# Substitutions in a minibinder against a bacterial GIY-YIG nuclease

The target was a bacterial protein of the GIY-YIG nuclease family, possibly a single domain of it.

Target sequence: MDGGLYLLLLRLDEPEEITVGRLGRFEFPSGYYIYVGRAKRGLYSRAARHRRGSKRPRWHIDYLRERADWVGVEVRFGQDGECELARKVAELPGAEELVPGFGSSDCGCRTHLFYFRKLPWEEM

Its site combined hydrophobic strand residues, including Leu7, Leu9 and Val73, with charged Glu74 and Arg76, flanking helices, and a C-terminal stretch holding Trp121 and Met124. The binder was a helical protein of 63 residues.

Starting binder: MKFVDKMSPEDRKEFLEGEKIMREKFGPISLRRIWFAFLFSKLSGETVEEMVKNYEKSRPLNQ

Backbone model:
């Protein structure tokens, strides 16, 4: 059973106020969201689950996925370093961190969810 | 293309090469999807060849 890293790209057409589990209630502007994740095993099954729009929430990302459109996912089998990848995404031009603690309870990263008003290279 | 103009010359070459190979191999792909594959590739230090192979592995998840 193969695990690895993934990036999700989601799009929110209109601003939404969303309660993210026990983290609280946050304003999510319209635009794009990149989520950094890792599956210890079953990376394809994990990504397929994230694509499904209707499911019982288990992770922070599930609350956003309920409202946001699926744009896509990119996977890398056999890789680790989720927090390092999140830091690299945080450094992209235009990245904003709207929800501290989102998907990052197991590491020192501030968040694993990044908002972009426009796609990073489009803005640049 | 606006965002390629903001890339380093090397990154621009790699992006355009990858774009061509991916569209030849897999048919029509939106610029947004190619950009997202390229983004992950750059953050991971992948060659264009590696990027194309990883995009292929991701495609079933995006059908």

All structures and binding effects were computed, not measured. Each variant was built on the running best and compared with it.

## L39E, L61F and Q63K

Binder Leu39 lay against target Leu92, Leu61 against target Tyr44, Ala47 and Val73, and the backbone of Gln63 hydrogen-bonded to target Arg51. The short version for this variant: likely worse binding.

Phe61 added target Ala48, but Glu39 only grazed Leu92, and Lys63 put a positive charge near Arg51. Lost hydrophobic contact or charge repulsion may have been responsible. The starting design remained the running best.

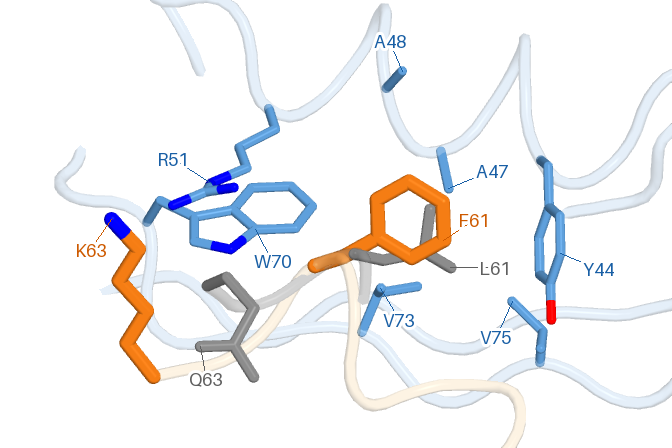
L61F and Q63K near target Tyr44, Ala48 and Arg51, with old side chains gray, new ones orange and target residues blue. Each close-up shows one of several predicted models, with close polar atoms joined by dashes; the text follows the consensus of the predictions, so the two can differ.

## E14F, R32I and S44T

Binder Arg32 hydrogen-bonded to target Tyr32 and touched Val71 and Leu119. Binder Ser44 brushed target Gln79, and Glu14 had no lasting contact. Following these substitutions, the binder was predicted to bind more strongly.

Ile32 settled against target Leu9, Val71 and Trp121, while Thr44 stayed marginal and Phe14 made no lasting contact. A branched hydrocarbon plausibly suited this nonpolar patch better than arginine, though R32I was not isolated. All three were carried forward.

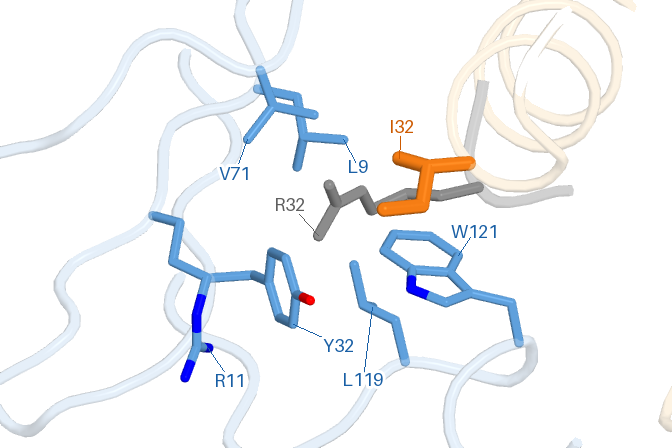
R32I with target Leu9, Tyr32, Val71, Leu119 and Trp121.

## F40R and E46D

Binder Phe40 contacted target Leu5, Tyr6, Leu7, Glu74, Arg76 and Leu85, and binder Glu46 formed a salt bridge with Arg76. F40R with E46D: a far worse binder in the prediction.

Asp46 kept the bridge. Arg40 hydrogen-bonded to the target's Val75 backbone but placed its charge beside Arg76, in partly hydrophobic surroundings, a likely source of the penalty. Neither was kept.

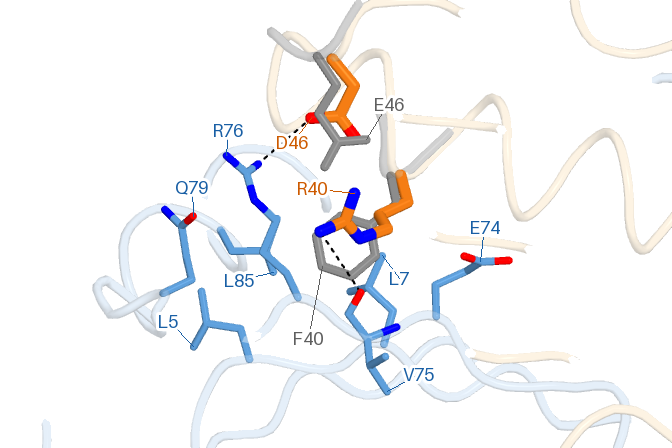
F40R and E46D near target Leu7, Glu74, Val75 and Arg76.

## F40E and N54T

Binder Phe40 lay between target Leu7, Leu85 and Arg76, and binder Asn54 also touched Arg76. The short version for this pair: likely much worse binding.

The variant could not be placed reliably on the target, so its contacts were unknown. Burying a carboxylate near leucines could be costly, but that remained conjecture. The running best stood.

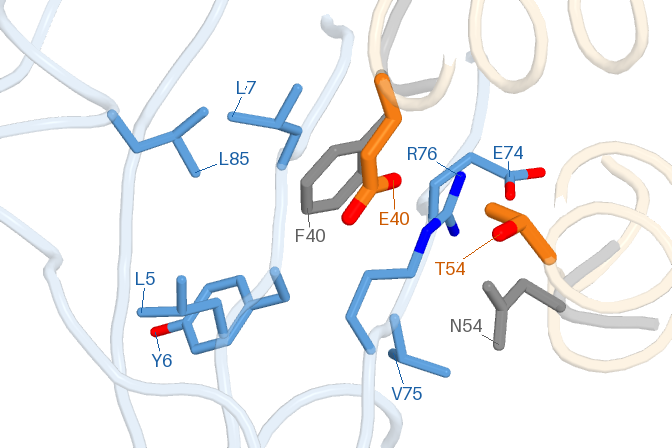
F40E and N54T laid onto the earlier design's pose, with target Leu7, Glu74, Arg76 and Leu85.

## D11N and W35G

Binder Asp11 had no persistent contact, while Trp35 rested on target Leu119, Pro120 and Trp121. Following D11N and W35G, the binder was expected to bind more strongly.

Gly35 hardly reached Trp121, but Asn11 touched target Met124 and hydrogen-bonded to its backbone. Binder Met7 and Ser8 also engaged Met124, and Phe3 gained target Glu122. Removing the bulky indole, the negative charge or both may have let the target's C-terminus draw closer. This became the running best.

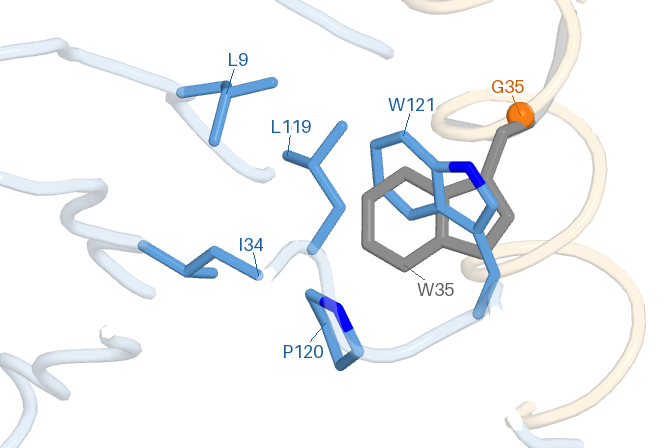
W35G beside target Leu119, Pro120 and Trp121.

## F40A, E46D and R59H

Binder Phe40 spanned target Tyr6, Leu7, Glu74, Val75, Arg76 and Leu85. Binder Glu46 paired with Arg76, and Arg59 had no regular partner. This trio: essentially no change in predicted binding.

Ala40 touched only Glu74, Asp46 preserved the salt bridge, and His59 remained unengaged. Binder Thr44 gained a hydrogen bond to Arg76. Losing the ring apparently cost less than introducing a charge there. The variant was not adopted.

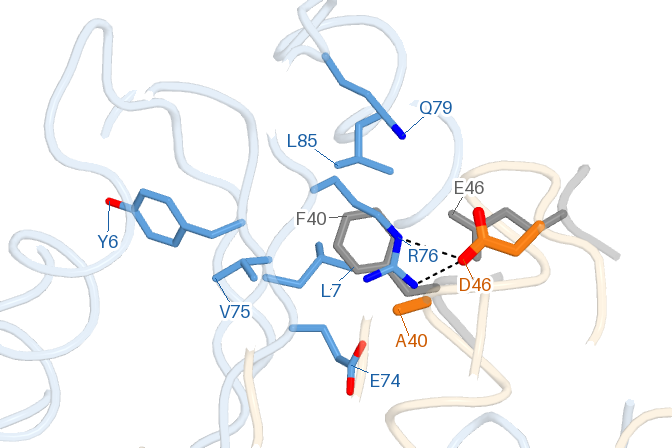
F40A and E46D with target Leu7, Glu74, Arg76 and Leu85.

## S41A and Y55A

Binder Ser41 hydrogen-bonded to target Arg76, and Tyr55 skimmed target Glu74. The short version for S41A and Y55A: likely little change.

Both alanines made only faint contact with those partners, suggesting that neither the serine's hydrogen bond nor the tyrosine's ring contributed much. The running best stayed.

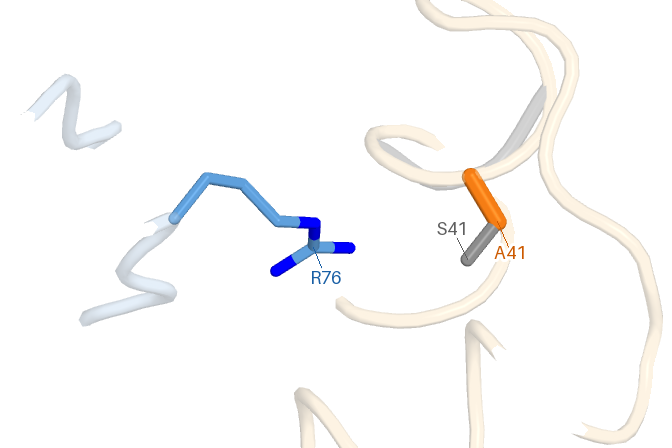
S41A next to target Arg76.

## F36I and S41W

Binder Phe36 covered target Leu7, Leu8, Leu9, Ile34, Gly72, Val73, Glu74 and Trp121, while Ser41 bonded to target Arg76. Following these substitutions, the binder was predicted to bind far more weakly.

Ile36 lost Leu7, Leu8, Ile34 and Val73, and Trp41 merely brushed Arg76. Since the serine's bond had seemed dispensable, poorer coverage of the strands was the likelier cause, though tryptophan's bulk could have contributed. Both were dropped.

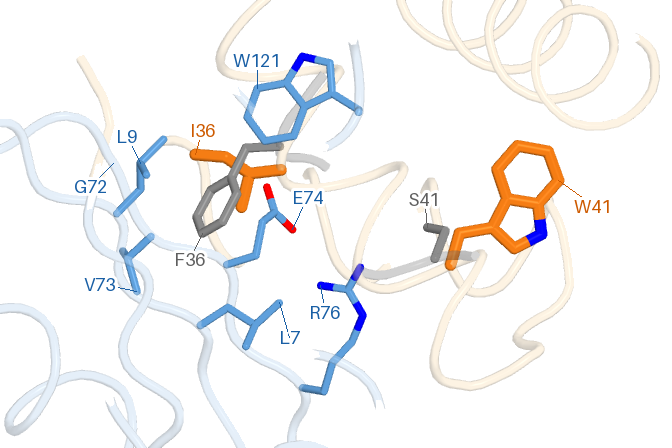
F36I and S41W with target Leu7, Leu9, Val73, Arg76 and Trp121.

## M7S, N11V and P60T

Binder Met7 and Asn11 held target Met124, and Pro60 lightly touched target Tyr44. These three: a much worse binder, as modelled.

Ser7 and Val11 both lost Met124, as did the backbone hydrogen bond from binder Ser8, while Thr60 stayed peripheral. Valine's side chain cannot hydrogen-bond and serine offers little nonpolar surface, which probably loosened the hold on the target's C-terminus. None was retained.

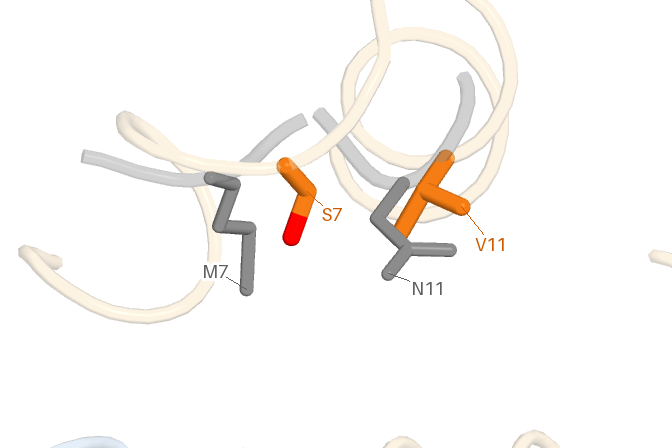
M7S and N11V, with the old binder laid onto the new pose and no target residue near enough to draw.

## G35Y, L43W and E46L

Binder Gly35 sat just within reach of target Trp121, Leu43 met target Leu85, Lys88 and Leu92, and Glu46 paired with target Arg76. The short version here: likely far worse binding.

Tyr35 contacted target Pro120 and Trp121, and Trp43 added target Leu7 and Val89. However, Leu46 could not form the salt bridge, and binder Met7 and Asn11 lost interactions with target Met124. Either the added bulk or the missing charge could explain the result. The running best was unchanged.

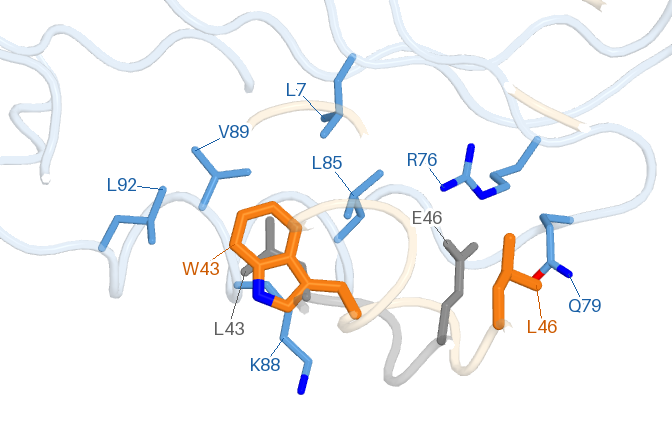
L43W and E46L with target Arg76, Leu85, Lys88 and Leu92.

## F40Y, E46Y and Y55H

Binder Phe40 reached target Tyr6, Leu7 and Leu85, Glu46 bridged to target Arg76, and Tyr55 grazed target Glu74. Following these substitutions, computed binding was much weaker.

Tyr40 hydrogen-bonded to the Arg76 backbone but lost Tyr6 and Leu85. Tyr46 replaced the salt bridge with a hydrogen bond, and His55 stayed marginal. A poorly accommodated hydroxyl at position 40 or the lost charge pair may have been responsible. The variant was set aside.

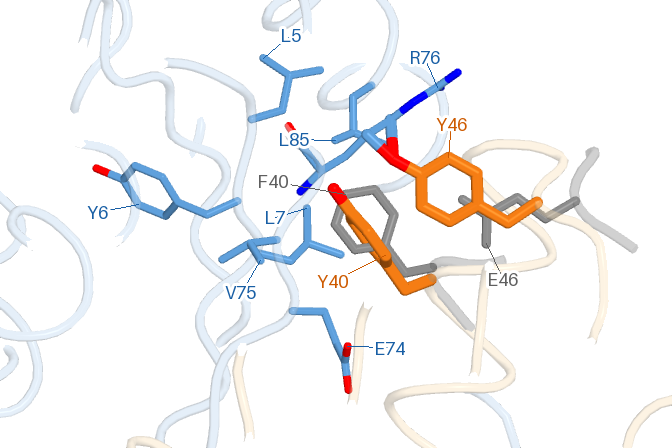
F40Y and E46Y near target Tyr6, Leu7, Arg76 and Leu85.

## F40A and K53E

Binder Phe40 sat against the target's strands and Leu85, whereas Lys53 had no consistent contact. F40A with K53E: no appreciable change in expected binding.

Ala40 again touched only target Glu74, and Glu53 found no partner. The contacts did not explain why so much packing was dispensable. Neither was carried forward.

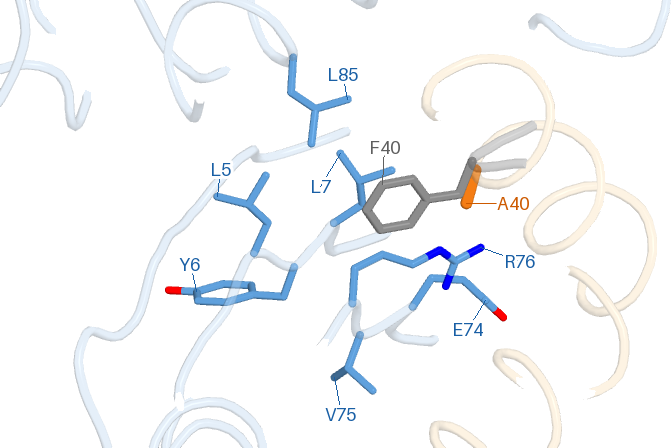
F40A among target Leu7, Glu74, Arg76 and Leu85.

## R33H, K42I and L61F

Binder Arg33 brushed target Val71, Lys42 touched target Met124, and Leu61 lay against target Tyr44, Ala47 and Val73. The short version for this set: likely about the same binding.

His33 hydrogen-bonded to the Val71 backbone, Ile42 kept Met124, and Phe61 added target Ala48, while binder Gln63 lost its bond to target Arg51. Gains and losses perhaps cancelled. The apparent tolerance of Phe61 pointed to L39E or Q63K as the first variant's liability. The running best held.

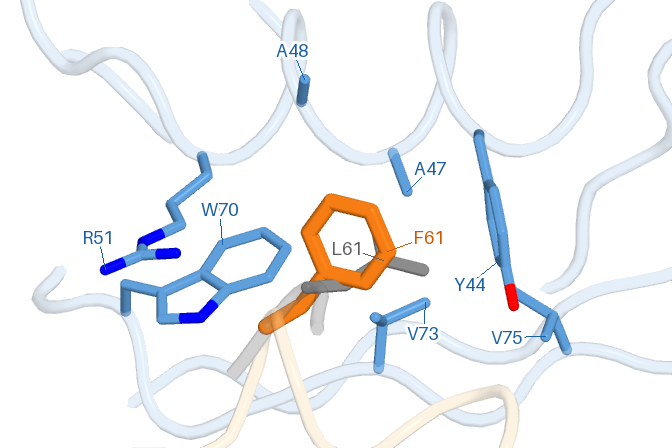
L61F with target Tyr44, Ala47, Ala48 and Val73.

## F40A and E46D

Binder Phe40 and Glu46 both met target Arg76, with the ring extending to target Leu7 and Leu85. Following this pair, the binder was predicted to bind about as strongly as before.

Ala40 retained only target Glu74, and Asp46 kept the salt bridge. This implicated arginine in the earlier F40R and E46D result, although the running best had changed in between. The pair was not kept.

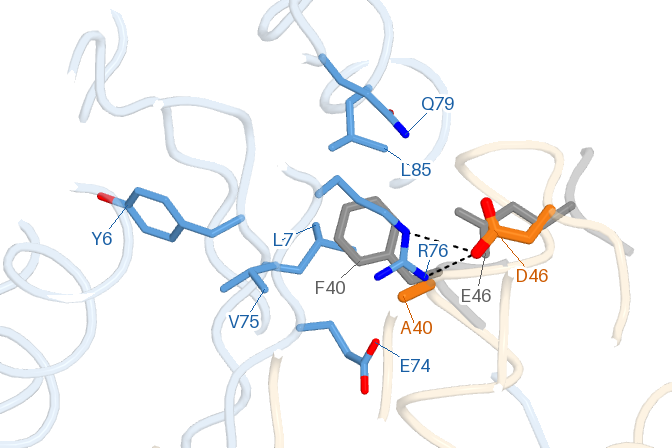
F40A and E46D beside target Glu74, Arg76 and Leu85.

## F36W, K42E and K57R

Binder Phe36 occupied the patch around target Leu7, Leu9 and Ile34. Lys42 touched target Met124, and Lys57 met target Tyr44 and Phe77. This combination: a far worse predicted binder.

Trp36 kept its neighbors except target Gly72, and Glu42 and Arg57 kept theirs, so the contacts offered little explanation. The indole may have fitted poorly, or Glu42 may have been repelled by the target's acidic C-terminus. All were discarded.

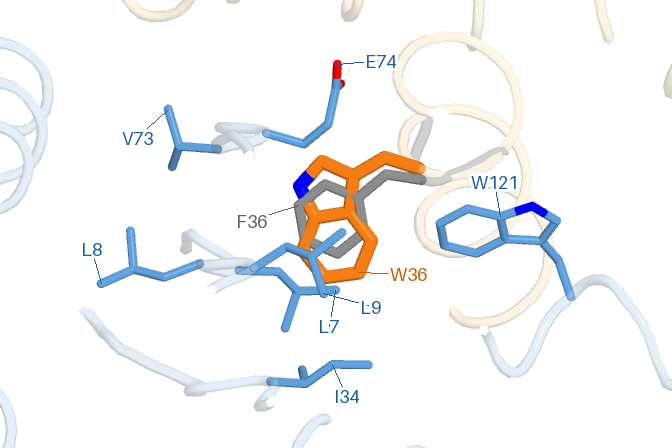
F36W with target Leu7, Leu9, Ile34, Val73 and Trp121.

## F40Y, S41L and Y55R

Binder Phe40 contacted a stretch including target Tyr6 and Val75, Ser41 bonded to target Arg76, and Tyr55 skimmed target Glu74. The short version for these substitutions: likely much worse binding.

Tyr40 hydrogen-bonded to target Gln79 but lost Tyr6 and Val75. Leu41 hardly touched Arg76, and Arg55 formed a salt bridge with Glu74, which lost its hydrogen bond to binder Ser58. Both Tyr40 variants suggested an unwelcome hydroxyl, though neither isolated it. The running best remained.

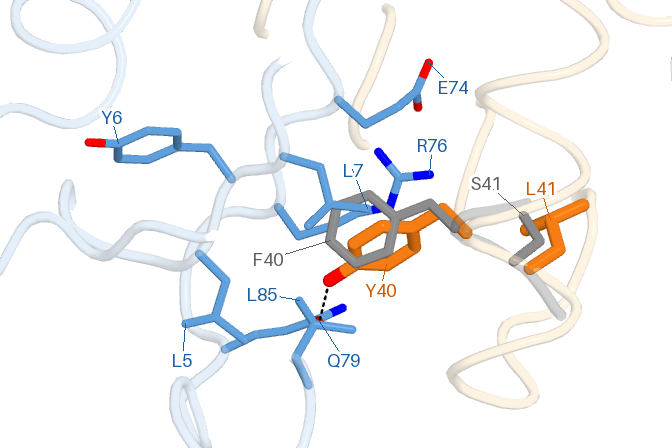
F40Y and S41L near target Tyr6, Arg76, Gln79 and Leu85.

## The final design

The overall best carried D11N, E14F, R32I, W35G and S44T. It was predicted to bind better than the start, with a confidently modelled interface.

Final binder: MKFVDKMSPENRKFFLEGEKIMREKFGPISLIRIGFAFLFSKLTGETVEEMVKNYEKSRPLNQ

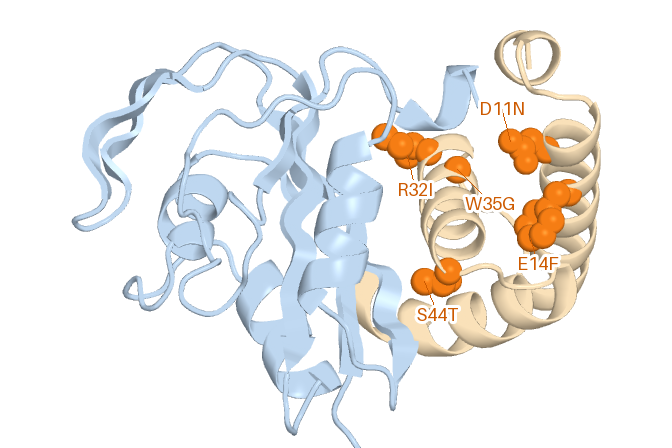
The whole final complex, with the target pale blue, the binder pale orange and side chains differing from the start as orange spheres.

## What the predictions favored

With substitutions always made in groups, individual preferences were inferences. The predictions favored a nonpolar binder face: phenylalanine at 36 over the target's strands, isoleucine at 32 near target Trp121, and leucines at 39 and 43 by target Leu92. They also favored glycine at 35, with Met7 and Asn11 holding target Met124, and an acidic residue at 46 opposite target Arg76.

Binder position 40 accepted phenylalanine or alanine, and 61 leucine or phenylalanine. The predictions argued against charge or tyrosine at 40, isoleucine or tryptophan at 36, and added bulk at 35, 41 or 43. They also discouraged placing positive charges beside target Arg51 or Arg76.